# Antibody variants against an FAD binding domain-containing protein

The target is an FAD binding domain-containing protein from Acinetobacter bohemicus.

Target sequence: MKNNVLVVGAGPTGLVLALWLSKQGIPVRIIDKNTESSQSSRALSIHPRTLELYQQMDLAEEVIQTGYPNVQLNLWALGKKRGVLKLIEQGKTLTPYPFMLIYPQDQHERLLMRHLEKFGVHVERSSELLSFTHHAEHICAEIRTLQGVEHYSVRFLAACDGGKSPIRHLLRLKFSGG

Starting Fv, numbered sequentially along each chain: VH: QVQLQQSGAELVKPGASVKLSCKASGYIFTNYTMYWVKQRPGQGLEWIGEIQPFDDDTNFNEKFKSKATLTVDKSSSTAYMQLSSLTSEDSAVYYCTRRASDDYWGQGTLVTVSA VL: DIQMTQSPASLSVSVGETVTITCRASENVFSYLAWYQQKQGKSPQLLVYAADKLGDGVPSRFSGSGSGTQYSLKINSLQSEDFGSYYCQHSFGLTDTFGGGTKLEIK

Predicted complex (target, then binder):
Amino acid sequence: MKNNVLVVGAGPTGLVLALWLSKQGIPVRIIDKNTESSQSSRALSIHPRTLELYQQMDLAEEVIQTGYPNVQLNLWALGKKRGVLKLIEQGKTLTPYPFMLIYPQDQHERLLMRHLEKFGVHVERSSELLSFTHHAEHICAEIRTLQGVEHYSVRFLAACDGGKSPIRHLLRLKFSGG
Amino acid sequence: QVQLQQSGAELVKPGASVKLSCKASGYIFTNYTMYWVKQRPGQGLEWIGEIQPFDDDTNFNEKFKSKATLTVDKSSSTAYMQLSSLTSEDSAVYYCTRRASDDYWGQGTLVTVSA
Amino acid sequence: DIQMTQSPASLSVSVGETVTITCRASENVFSYLAWYQQKQGKSPQLLVYAADKLGDGVPSRFSGSGSGTQYSLKINSLQSEDFGSYYCQHSFGLTDTFGGGTKLEIK
């Protein structure tokens, strides 16, 4: 597999990346060291620009239908309450989504995982990236799983496990490979 | 090695309820959505609904929302479907299934509703 | 609700022939489309997922294609073990719907 990707971290960022890659036909594995997905009902604020990405991924209608539009907050945050409404009414908005969408994080991750499942990808829980080594044409990743330590060859590795990741501390890589 | 073992055939009376089980083995139960499918004799497949064992989140075919209740027991890796207020139209084989790039189906449970 | 219209409802063919089964969705399902085979008295088995990806262990004589509202399953050089029933299923959004099925019979 020439262009396979290992996504490390199954928060919203990792899930979105994995789904985008899967919809493009790129082989992907996504791992997360935690035993479970987030139990947090902490609300995400999904920005209009993220909703535009979701439109390209065929997610926007479902995400908007199952989330909570915060039109009042969006108008205040943009600082142009009357201007934004006027552009929408005249069909001349710069974005089709001139609002912030409020979405509980646990529910959003489940939505994304449900979509991934339909493309043959599932999050591998209890799976921790221990190390990785660059080679000329690939990355060799060492992954601790419930079945033991696995060595896995990938073309690209994406670090999506947060800002305090040991990966960033050790090697400072987000994407690696050709 | 992945197996979905369903409970045995049921013969029940109209108006009663029945609870079907689907015991999973060979994989991490909470990582996969469990789906339930109905097939009446000589008929096609109907999706009933799904449950995520991780958090008990469910989605249903509107036709089955008042008919079926889906639950899981994480400690035994078992999914359950309860069918209520049974009628002859509920006589069918019921499957549980787990899907990814491969799929696994239970062997089916025959429910016969007979006066 | 997204309706799935599968055709033909039945087909009588000989071993070695090539067959095409079609599924039409009432709305775009964005390649969230699977094909299943069910032999008499058996559980269904996945053939194709995500419109055109073969399930594990599925022979290469099977192929899926399509996008939007129109999808097809093609069986090249039909084998005797391919007789049975075939179903499409969309899984876009929060609900799923199976097509009505196609019974593939030996001529």

All structures and binding outcomes described here come from computation, not experiment.

## VL K to R at position 53

Swapping K to R at VL position 53, in CDR-L2, gives a variant predicted to bind much better than the start. The lysine only grazes target G25, whereas the arginine hydrogen bonds to the backbone of target S22, plausibly helped by its longer reach.

Elsewhere, VL S91 gains a backbone hydrogen bond to target K118 and VL L94 meets target E62, while VH Y35, E50 and Q52 lose contacts. This variant becomes the best design so far.

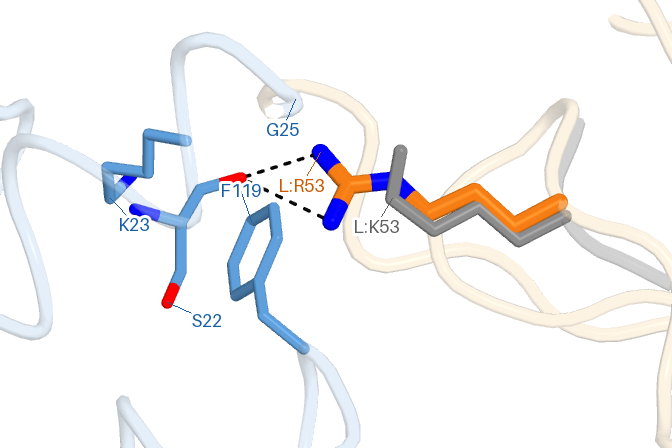
K to R at VL position 53 near target S22, K23, G25 and F119, with the old side chain gray, the new one orange and the target blue. These views use one predicted model apiece and draw its polar contacts as dashes; the text goes by what most predictions agree on, which may be fewer bonds.

## VL Y to N at position 49

With Y to N at VL framework position 49, predicted binding is weaker. The tyrosine lies against target F119 and G120, which the smaller, polar asparagine only brushes. This patch probably favors a broad ring, and the tyrosine stays.

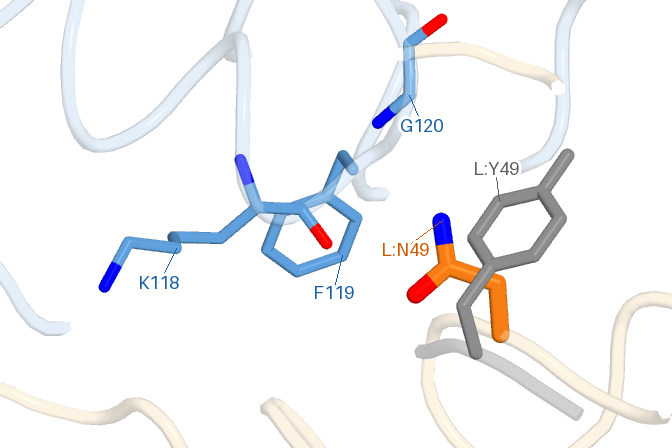
Y to N at VL position 49, beside target K118, F119 and G120.

## VH E to G at position 50

The swap of E to G at VH position 50, in CDR-H2, is predicted to be severely damaging and is dropped. The glutamate has only marginal contact with target R114, and glycine has no lasting contact, a difference too small to explain the result. Glycine may loosen the loop or remove useful negative charge, and VL S91 also loses its hydrogen bond to target K118.

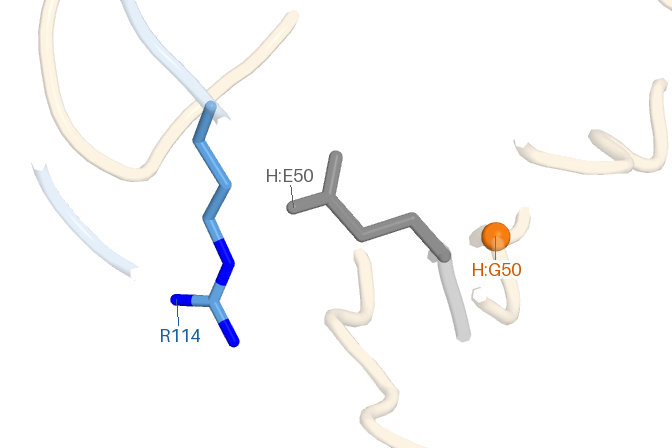
E to G at VH position 50, with target R114.

## VL S to F at position 91

A variant carrying S to F at VL position 91, in CDR-L3, is expected to be a far weaker binder. The serine sits against target K118 and hydrogen bonds to it through the backbone. With phenylalanine the complex cannot be modelled reliably, perhaps because a rigid ring does not fit here. The serine is retained.

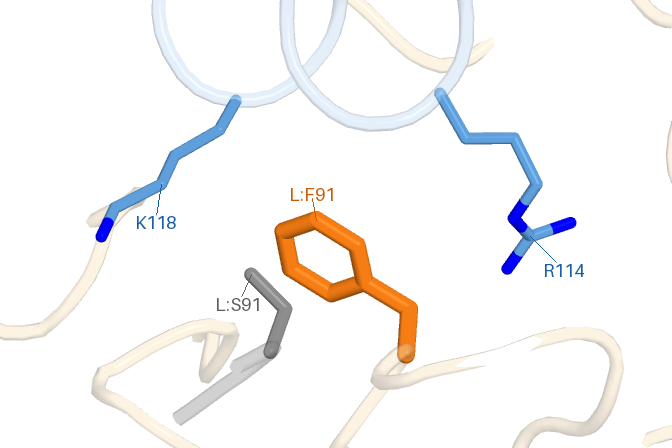
S to F at VL position 91, near target R114 and K118.

## VL R to I at position 53

Changing R to I at VL position 53 makes predicted binding much weaker. Isoleucine's short, nonpolar side chain cannot reproduce the hydrogen bond to target S22, a likely cause, although no dependable structure is available to confirm it. The arginine remains.

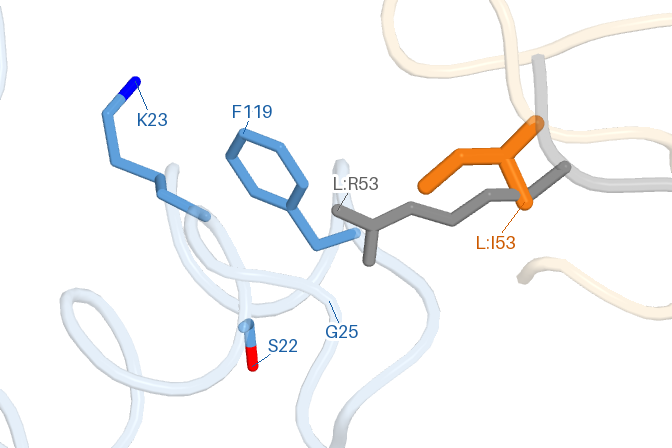
R to I at VL position 53, with target S22, K23, G25 and F119.

## VH Y to S at 35, N to D at 59, A to S at 100; VL G to P at 93

This variant combines Y to S at VH position 35, N to D at VH 59, A to S at VH 100 and G to P at VL 93. It is predicted to bind far worse and is discarded.

The original VH residues lightly touch target E117, R114 and H122, respectively, while VL G93 makes a backbone hydrogen bond to target K118. Proline could distort CDR-L3, but the variant's placement is uncertain and no single swap can be blamed.

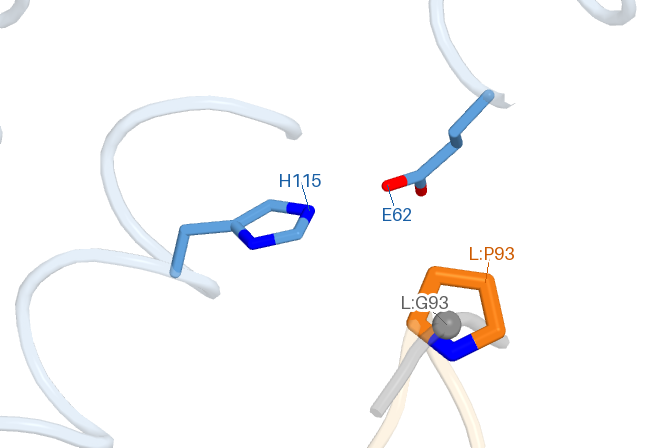
G to P at VL position 93, near target E62 and H115.

## VH Q to Y at position 52

The swap of Q to Y at VH position 52, in CDR-H2, is predicted to be advantageous. Glutamine merely skims target R110 and R114. Tyrosine rests against target R110 and M113 and hydrogen bonds to target R125, suggesting that the site suits a ring with a polar tip.

VH N31 also gains a hydrogen bond to the target R125 backbone, and VH I28 and F54 reach target L146 and T35. This is now the best design so far.

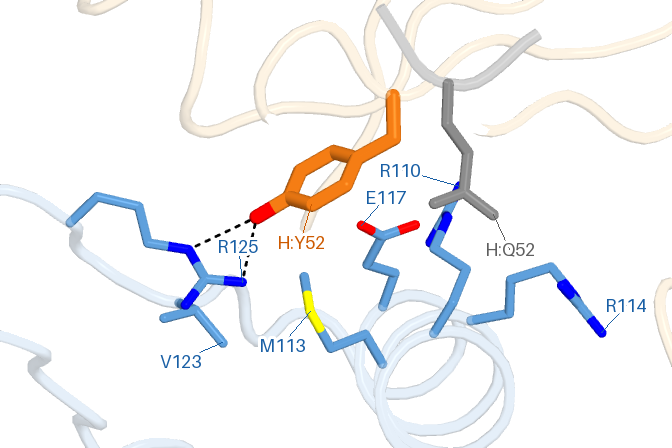
Q to Y at VH position 52, among target R110, M113, R114, E117, V123 and R125.

## VH Y to F at 35, Y to W at 52, S to T at 101; VL Y to H at 32

Together, Y to F at VH position 35, Y to W at VH 52, S to T at VH 101 and Y to H at VL 32 yield what is expected to be a much weaker binder. None is kept.

VH Y35 and S101 are marginal contacts, but VH Y52 bonds to target R125, and VL Y32 hydrogen bonds to target K23 and H115 while lying against K118 and F119. Losing either of these last two tyrosines could matter, though the swaps are not separated and no trustworthy complex emerges.

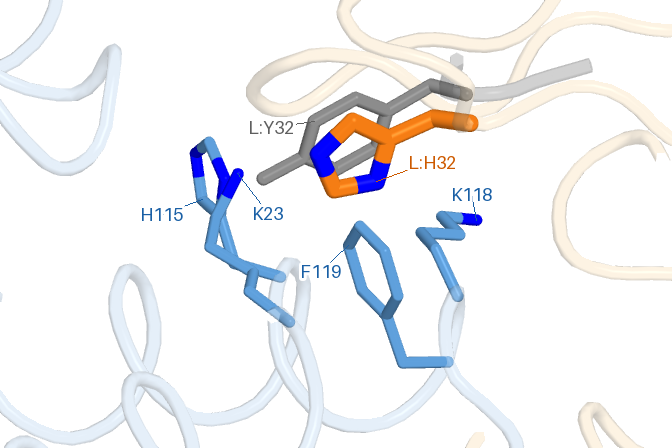
Y to H at VL position 32, with the variant overlaid on the earlier design's pose near target K23, H115, K118 and F119.

## VH N to L at position 31

With N to L at VH position 31, in CDR-H1, the Fv is predicted to bind worse. Leucine still touches target R125 but loses the hydrogen bond to its backbone, and VH Y52 loses its hold on target M113 and R125. A polar side chain seems preferable, so asparagine stays.

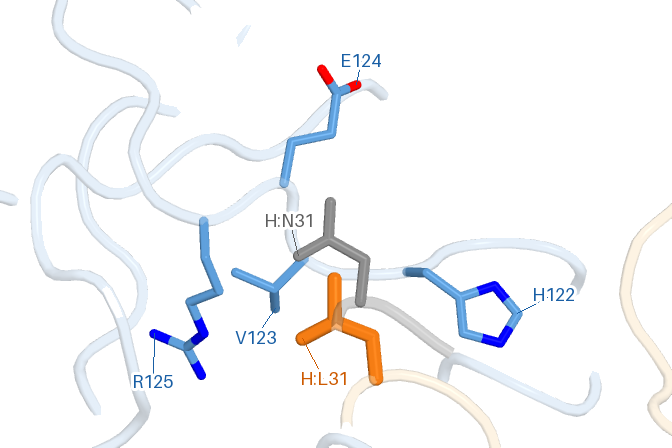
N to L at VH position 31, beside target H122, V123, E124 and R125.

## VL F to Y at position 92

Predicted binding is essentially unchanged by F to Y at VL position 92, in CDR-L3. Phenylalanine grazes target D58 and H115, whereas tyrosine hydrogen bonds to the D58 backbone and settles against H115. The new bond may only repay the cost of taking the hydroxyl out of water. The best design so far stands.

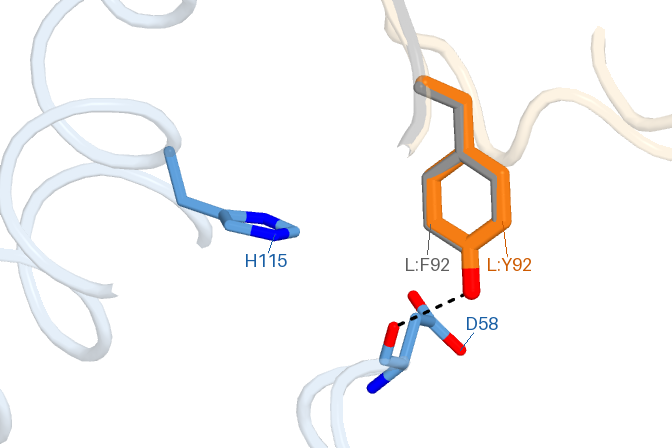
F to Y at VL position 92, with target D58 and H115.

## VH Y to W at 35, R to F at 99; VL S to N at 31, F to Y at 92

Predicted binding is stronger when Y to W at VH position 35 and R to F at VH 99 accompany S to N at VL 31 and F to Y at VL 92.

In CDR-H3, VH R99 holds a positive charge near target K118. Phenylalanine removes that likely repulsion, lies against target E117 and K118, and makes a backbone hydrogen bond to target H122, while VH Y32 loses its bond to that histidine. VH W35 presses on target K118, which the tyrosine only brushes.

VL position 31 makes no lasting contact with either side chain, and VL Y92 repeats the contacts that bring no gain alone. The VH swaps are thus plausible contributors, but neither is isolated. All four enter the best design so far.

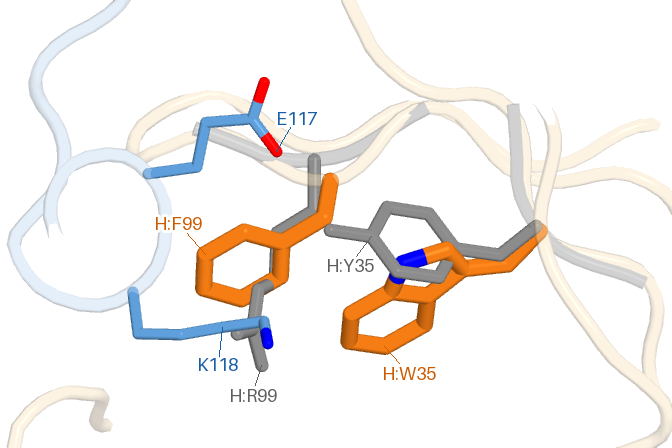
R to F at VH position 99 and Y to W at VH position 35, beside target E117 and K118.

## VH N to D at position 31

The swap of N to D at VH position 31 is predicted to be tolerated, without clear gain, and is not adopted. Like asparagine, aspartate touches target E124 and hydrogen bonds to the target R125 backbone. Set beside the leucine variant, this suggests that the bond matters more than charge.

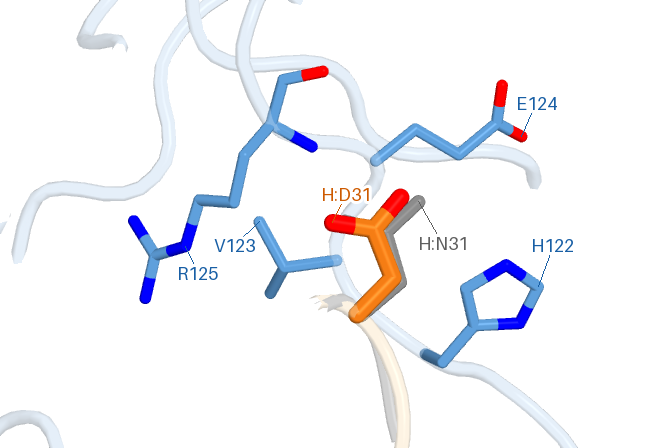
N to D at VH position 31, with target H122, V123, E124 and R125.

## VH F to Y at position 99

A variant with F to Y at VH position 99 is predicted to bind about as well, so phenylalanine stays. Both residues lie against target E117 and K118 and keep the backbone bond to target H122, so the hydroxyl appears dispensable. VH E50 gains a salt bridge to target R114, while VH W35 loses its packing on target K118.

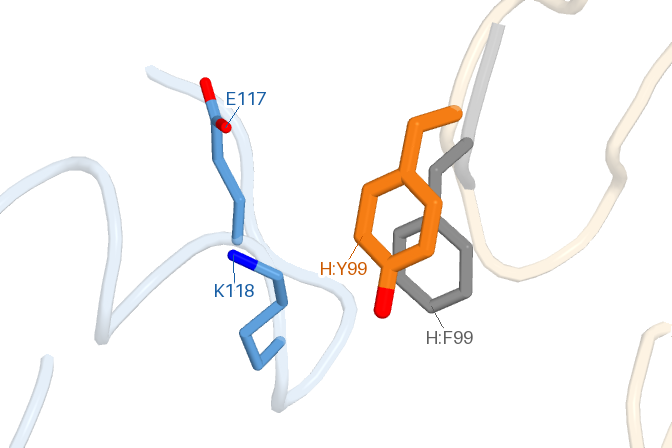
F to Y at VH position 99, beside target E117 and K118.

## VL S to Q at position 91

Swapping S to Q at VL position 91 leaves predicted binding much the same and is not carried forward. Glutamine preserves both the packing and the backbone bond with target K118. That lysine gains a salt bridge with VL D96 but loses VH W35. A flexible side chain apparently fits where phenylalanine's ring may not.

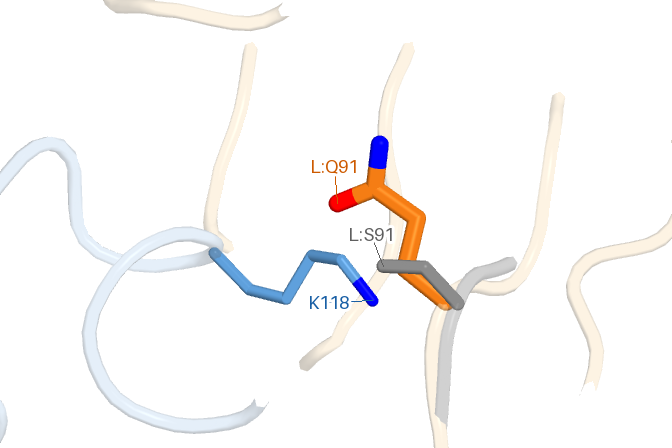
S to Q at VL position 91, with target K118.

## What the predictions favor

The best design overall carries VH W35, Y52 and F99 with VL N31, R53 and Y92. Its interface is modelled with confidence, and it is predicted to bind much better than the start.

Final sequence: VH: QVQLQQSGAELVKPGASVKLSCKASGYIFTNYTMWWVKQRPGQGLEWIGEIYPFDDDTNFNEKFKSKATLTVDKSSSTAYMQLSSLTSEDSAVYYCTRFASDDYWGQGTLVTVSA VL: DIQMTQSPASLSVSVGETVTITCRASENVFNYLAWYQQKQGKSPQLLVYAADRLGDGVPSRFSGSGSGTQYSLKINSLQSEDFGSYYCQHSYGLTDTFGGGTKLEIK

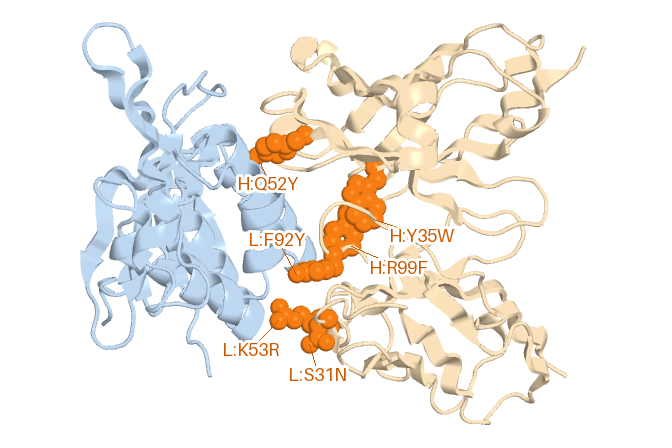
The final complex, with the target pale blue, the binder pale orange and side chains that differ from the start as orange spheres.

The interface centers on the target helix from R110 to F119 and the following loop. The predictions favor aromatic residues along it: VL Y49 on target F119, VH Y52 between target R110, M113 and R125, and F or Y at VH 99 beside target K118. VL Y32 and VH W35 also meet K118, though neither is tested alone. Acidic VH E50 and D57 pair with target R110.

At the edges, the predictions favor side chains that bond to target backbone: arginine at VL 53 for S22, and asparagine or aspartate at VH 31 for R125. VL 91 accepts serine or glutamine. They argue against branched nonpolar residues at VL 53 and VH 31, asparagine at VL 49, glycine at VH 50, phenylalanine at VL 91 and, more tentatively, positive charge at VH 99.